User: The target is a PIN domain-containing protein from Bifidobacterium: MPSRLLLDTNVLIDYAVEGRPEHASADGLMRRIAVSDVLGHTTSGSLKDFYYLCRKPLGEPGCRELIRQFLILLTVLPVGQEECRNSAYSDEPDFEDGLIRAAAEQNDMDFIITRDSGAFTHSPVKSLTAARYLQLFR

The starting binder is a nanobody: EVQLVESGGGLVQPGGSLTLSCAASGFTFRDYFMAWYRQAPGKKRELVAGVLSSRLTSYMDSVKGRFTISRDNAKNSVYLQMNSLRAEDTAVYYCAADIPSDPDLTYWGQGTLVTVSS

The two are predicted to dock like this:
Amino acid sequence: MPSRLLLDTNVLIDYAVEGRPEHASADGLMRRIAVSDVLGHTTSGSLKDFYYLCRKPLGEPGCRELIRQFLILLTVLPVGQEECRNSAYSDEPDFEDGLIRAAAEQNDMDFIITRDSGAFTHSPVKSLTAARYLQLFR
Amino acid sequence: EVQLVESGGGLVQPGGSLTLSCAASGFTFRDYFMAWYRQAPGKKRELVAGVLSSRLTSYMDSVKGRFTISRDNAKNSVYLQMNSLRAEDTAVYYCAADIPSDPDLTYWGQGTLVTVSS
């Protein structure tokens, strides 16, 4: 069965910006998602952050086109009041990381894909970098 | 109504070339991952190549460097340039339109036969 992966904002940016050190691994992961070898997911919050960070460097039309492509490739997980409450009352030091963990947990993700696995040390859903995932799983 | 119409299949000698074309209608072409699959007798259907954009293409290992997928969103068409053809490339080739985030939206063409034989 294909892995169910939740991608954080940085993985989306790594894909979009060729000069970033992790671009090649984010690109490789997106190619596997495109052919349904793994099942990719994101959140509306991650798409919002991507737009905020990338619309000027990439230009607004280019950034918006990438978001359209992300919506073709990735399923957007729900993040509502329960996930917000869960994160706000957790011991996690970062509210946004808690939202990602709560969404991953509620939707039975196999892994959270992130540049910083330290943010998810206590998460029941384990985290990996894109490079590490590709190394471990073909 | 959604239609995917393949063309360009035929008989070719080993080392030869063919270009497959797929004309699409009935859906918003630019919003789909477009792909070519193939199925040889007695084998499972397998992904040959796919394209979302110039930034995102995918190829099975055995065709890398020999096959090139491309799309023209203005013409609602996807192409497969097949060079250096080998006998093992003999199969029915299918055009597919896919949204990986929503598997209920996959459409298939009727297929076009490619035979590579002396």

Advisor: Every binding effect and structure described here is a computational prediction, not a measurement.

User: Numbering each chain sequentially, what is the expected effect of the binder replacements F33W+S53H?

Advisor: They are expected to diminish binding greatly. In the parent, the best design so far, CDR1's F33 rests on target A34 and V35, while CDR2's S53 grazes target Q69. The variant cannot be placed reliably, perhaps because larger rings crowd the interface.

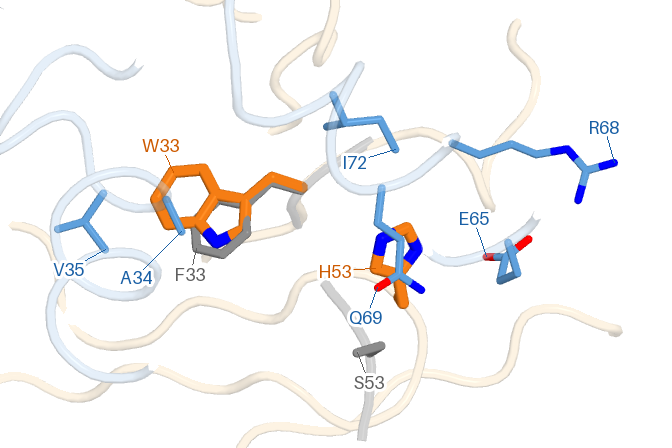
F33W+S53H laid onto the parent's pose, with old side chains gray, new ones orange and target residues, including A34, V35 and Q69, blue. In every panel, a dashed line is a polar contact in that particular model; only those that persist from model to model count as bonds in the text.

User: By your best estimate, does F33A+S101A strengthen, weaken or preserve binding?

Advisor: It weakens it sharply, by this estimate, leaving no dependable pose. Alanine removes both the binder's F33 ring and the hydroxyl of CDR3's S101, which hydrogen-bonds to the backbone of target L71 and I72. Either loss could matter.

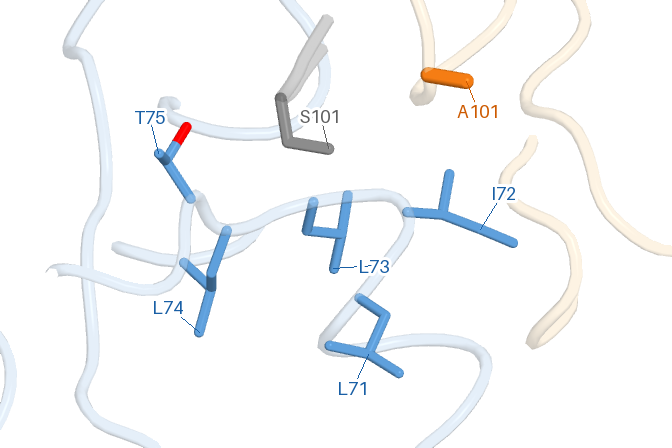
S101A laid onto the parent's pose beside target L71 through T75.

User: True or false: F33V+R55G would cost the binder some binding.

Advisor: False; predicted binding is roughly retained. Binder V33 only brushes target A34, I72 and L73, and CDR2 loses R55's hydrogen bonds to the backbone of target Y15 and A16. Binder L56 also leaves target A34, but binder S58 gains contacts with target R31 and V35, possibly compensating.

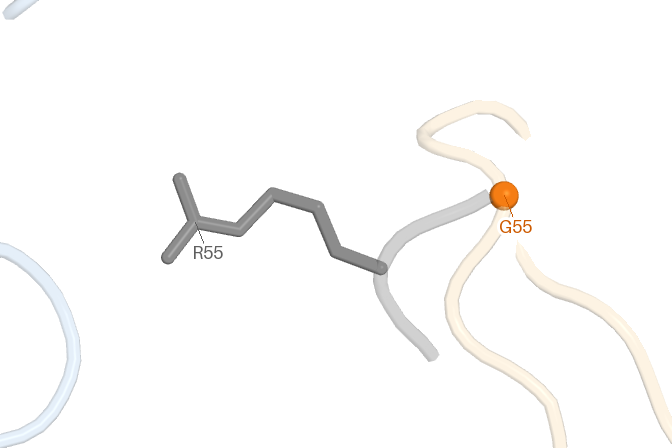
R55G, with the parent laid onto the new pose and no target residue close enough to draw.

User: Does D31M+L52I make the binder bind better?

Advisor: No, it is predicted to bind far worse, with no clear placement. CDR1's D31 only skims target I72, but CDR2's L52 nestles against target Q69, I72 and L73. Isoleucine branches nearer the backbone and may fit that patch poorly.

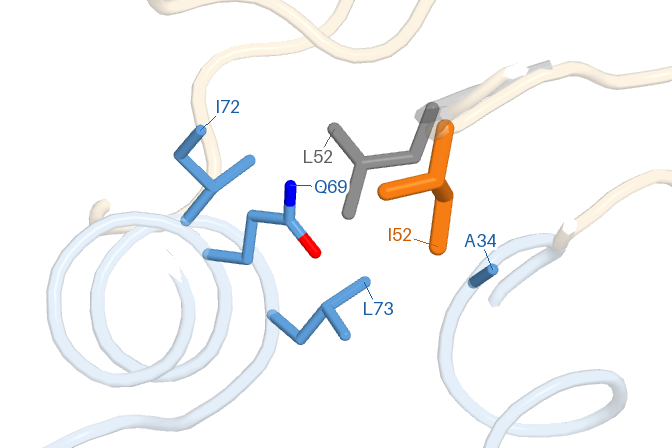
L52I on the parent's pose, near target Q69, I72 and L73.

User: Assume Y32L+L52T were introduced. Is binding predicted to drop?

Advisor: Yes, it is predicted to drop steeply, and the pose is uncertain. CDR1's Y32 hardly meets target I72, though it might support its own loop. At binder position 52, small, polar threonine probably covers the target's nonpolar surface less well than leucine.

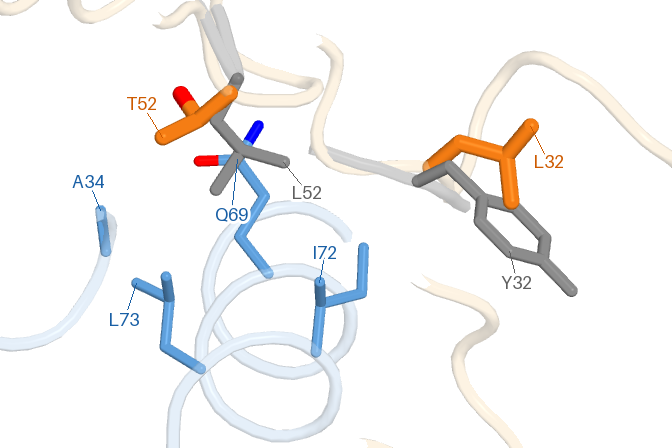
Y32L+L52T on the parent's pose, near target Q69, I72 and L73.

User: Is binding better after R55M+I99F, or not?

Advisor: It's predicted to be worse. Binder M55 lies against target Y15 and makes a backbone hydrogen bond to target R31, but cannot supply arginine's side-chain hydrogen bonds. In CDR3, F99 contacts target I72 as I99 does. Neither replacement can be singled out.

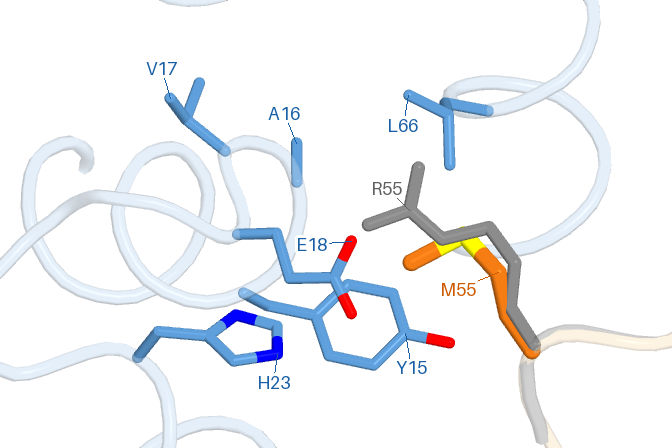
R55M beside target Y15, A16 and L66.

User: What effect on binding is expected from P100V+S101L?

Advisor: A large loss is expected, with no settled pose. CDR3's P100 fits against target A34, I72 and L73, and its rigid ring may position binder S101 for hydrogen bonding. Valine could loosen that turn, while leucine adds bulk close to the target's backbone.

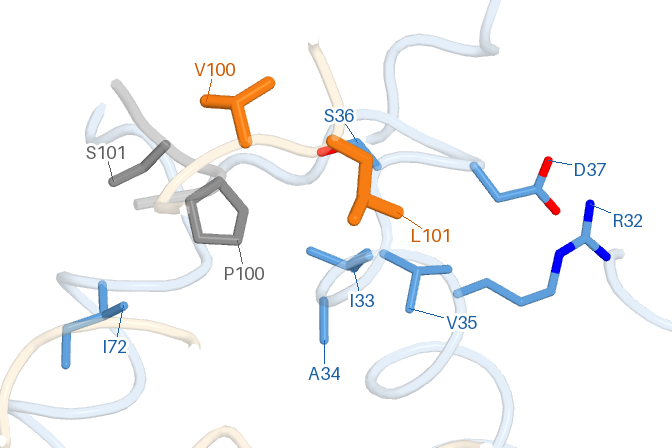
P100V+S101L on the parent's pose, near target A34, S36 and I72.

User: Would you estimate that L52F+S53R strengthens, weakens or preserves binding?

Advisor: It weakens it greatly, by this estimate, and the new contacts are unresolved. Binder L52 and S53 both lie by target Q69, so two bulkier side chains may overcrowd that helix face.

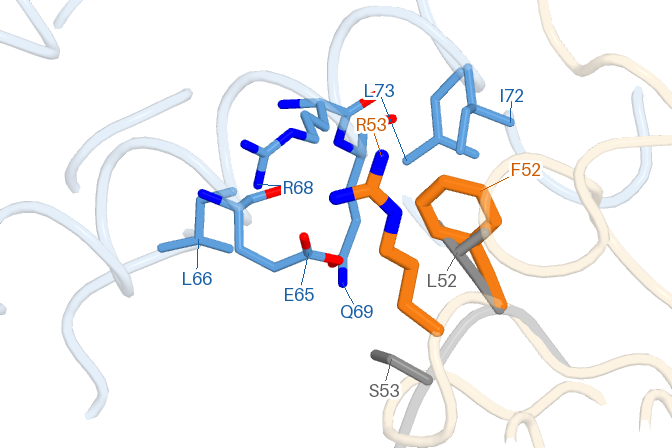
L52F+S53R on the parent's pose, near target R68, Q69 and I72.

User: True or false: S54A+I99L would sacrifice some binding.

Advisor: True, predicted binding falls. CDR2's position 54 has no lasting target contact either way, and binder L99 still meets target I72. Binder L56 loses its contact with target A34, which may reflect a shift in seating.

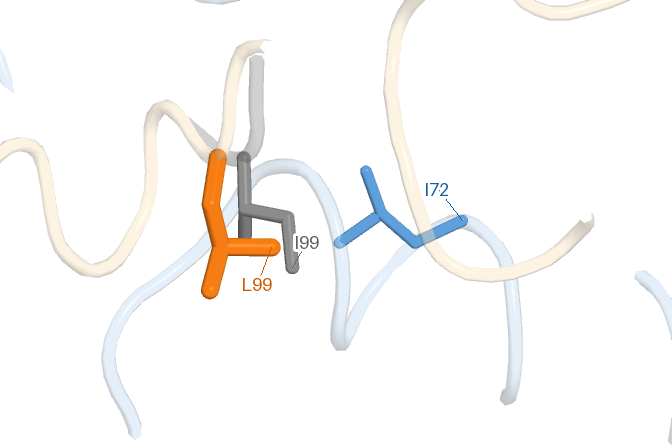
I99L beside target I72.

User: Does L52S+P100R improve binding?

Advisor: No, computed binding is much worse, and no convincing arrangement emerges. Binder L52 and P100 both cover target I72 and L73. A small polar residue and a long charged one are probably poor partners for these hydrophobic side chains.

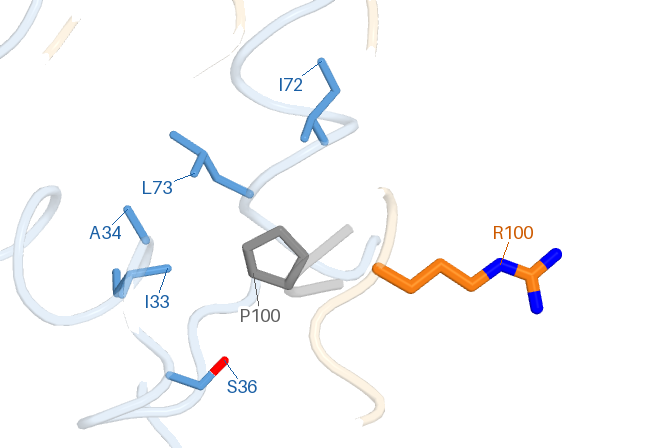
P100R on the parent's pose, near target A34, I72 and L73.

User: With D31G+F33N, is binding predicted to drop?

Advisor: Yes, a large drop is predicted, with the placement in doubt. Asparagine puts a polar amide where binder F33 meets nonpolar target A34 and V35. Glycine at binder position 31 gives up little contact but may make CDR1 floppier.

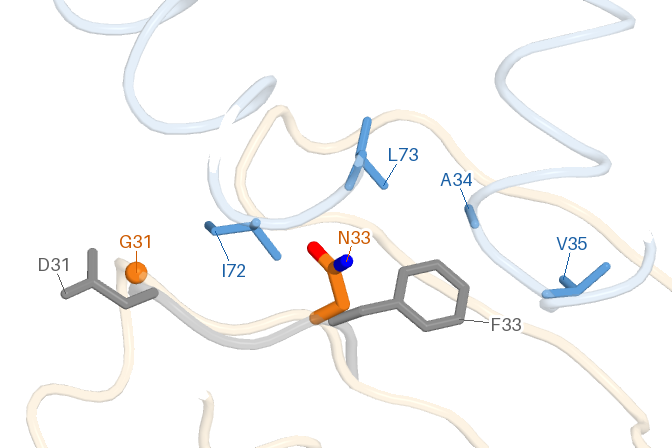
D31G+F33N on the parent's pose, near target A34, V35 and I72.

User: Is binding better after S58N+I99N, or not?

Advisor: It's predicted to be far worse, without a trustworthy pose. CDR2's S58 only grazes target V35, whereas binder I99 leans on target I72. Short, polar asparagine may be unable to replace that hydrophobic contact.

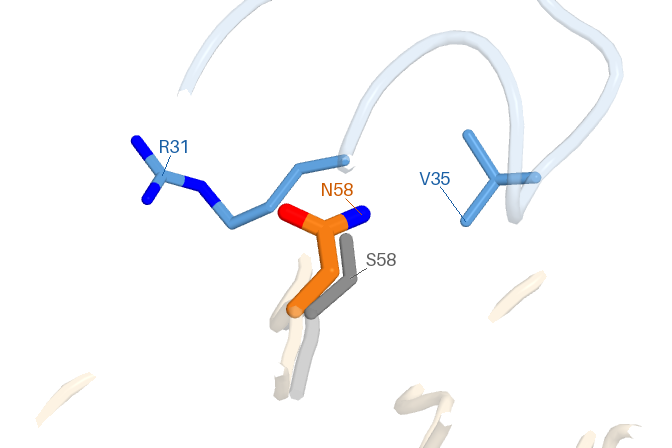
S58N on the parent's pose, near target R31 and V35.

User: What is R55Y+I99D expected to do to binding?

Advisor: It is expected to diminish it severely, leaving the contacts uncertain. Tyrosine may not reproduce binder R55's hydrogen bonds, and aspartate would bring a negative charge against target I72, where shedding water is likely costly.

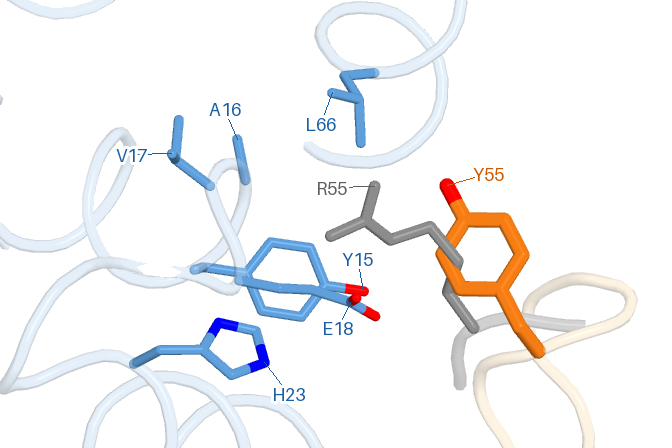
R55Y on the parent's pose, near target Y15 and A16.

User: What is your estimate for L56H+D98E: stronger, weaker or preserved binding?

Advisor: Much weaker, by this estimate, with no well-defined complex. CDR2's L56 sits among target Y15, M30 and A34, a hydrophobic patch that may disfavor the more polar histidine. CDR3's D98 only brushes target S36 and I72, though lengthening it could contribute.

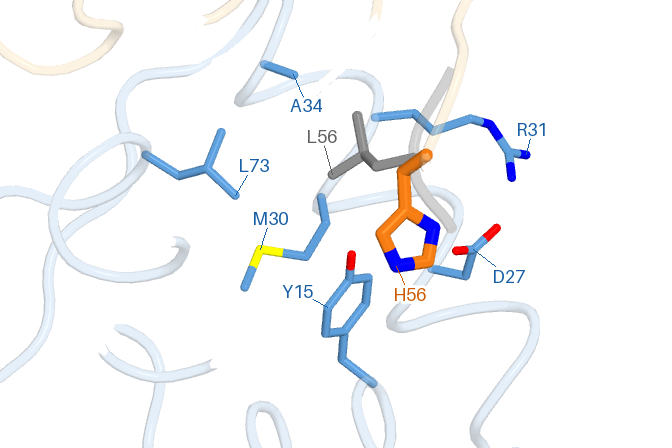
L56H on the parent's pose, near target Y15, M30 and A34.

User: True or false: D31N+S101A would cost some binding.

Advisor: False; modelled binding stays about level. Binder N31 skims target I72 as D31 does. Binder A101 loses serine's side-chain hydrogen bonds but keeps backbone bonds to target I72 and T75, and touches target L73 as well as L74. The hydroxyl seems dispensable, suggesting that F33A drives the loss in F33A+S101A.

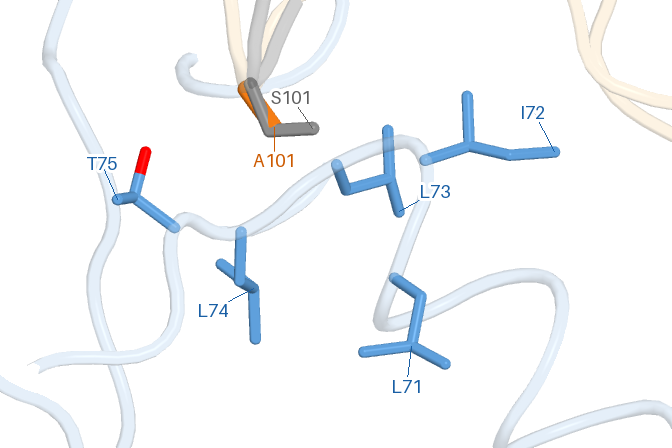
S101A beside target L71 through T75.

User: Does F29I+S101A make it bind better?

Advisor: Yes, predicted binding goes up, and this variant replaces the starting design as the parent. Binder A101 again keeps its backbone bonds and adds target L73. CDR1's position 29 has no persistent target contact before or after, so the contacts don't explain the advantage over D31N+S101A.

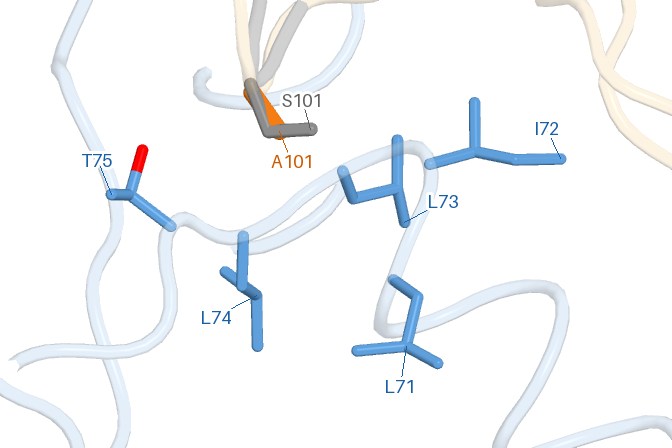
S101A in this variant, beside target L71 through T75.

User: Assume S58L+I99R were added to that parent. Is binding predicted to drop?

Advisor: No, it's predicted to rise, and both replacements are kept. Binder L58 lies against target R31, where serine only grazes target V35. Binder R99 still contacts target I72, plausibly through its long hydrocarbon stem, which asparagine and aspartate lack. Their separate contributions are unknown.

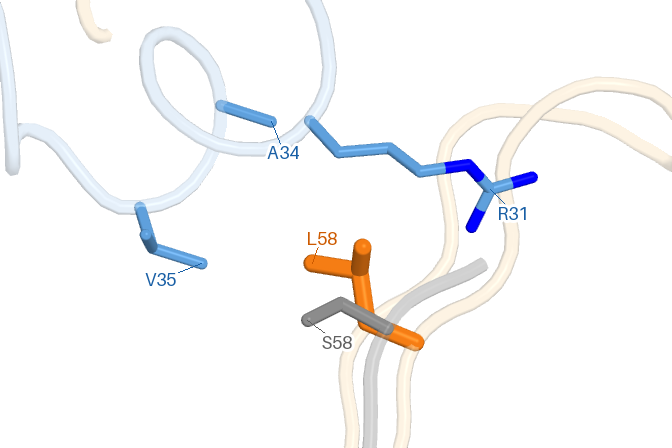
S58L beside target R31, A34 and V35.

User: Which design is best overall, and what does this target want from a binder?

Advisor: The best carries F29I+S58L+I99R+S101A. It has a confidently modelled interface and is predicted to bind far better than the start.

Its sequence is: EVQLVESGGGLVQPGGSLTLSCAASGFTIRDYFMAWYRQAPGKKRELVAGVLSSRLTLYMDSVKGRFTISRDNAKNSVYLQMNSLRAEDTAVYYCAADRPADPDLTYWGQGTLVTVSS

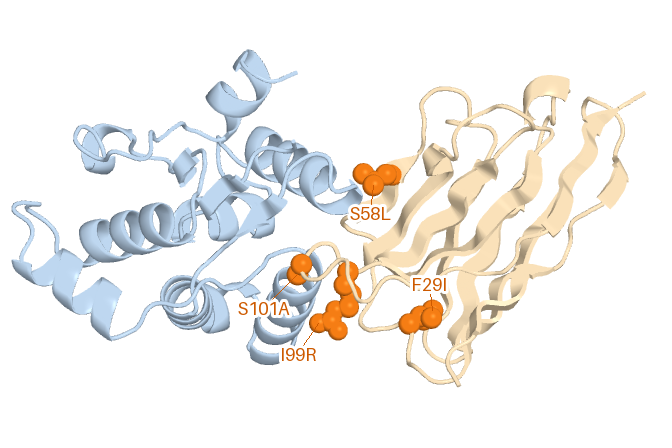
The final complex, with the target pale blue, the binder pale orange and side chains that differ from the start as orange spheres.

The predictions favor a closely fitted hydrophobic center: binder L52 and P100 on target I72 and L73, binder F33 and L56 around target A34, and framework L47 on target V35. They favor a small residue at binder position 101, whose backbone bonds to target I72 and T75, with alanine helping when paired with binder I29.

Around that center, they favor binder L58 against target R31 together with binder R99 against target I72. Binder R30 forms a salt bridge with target E65, though it stays near the like-charged target R68. Binder R55 hydrogen-bonds to the backbone of target Y15 and A16, yet R55G is tolerated alongside F33V.

The predictions disfavor variants that replace binder L52, L56 or P100, put tryptophan, alanine or asparagine at 33, or put short polar residues at 99. Because every variant pairs two replacements, these preferences for single positions remain inferences.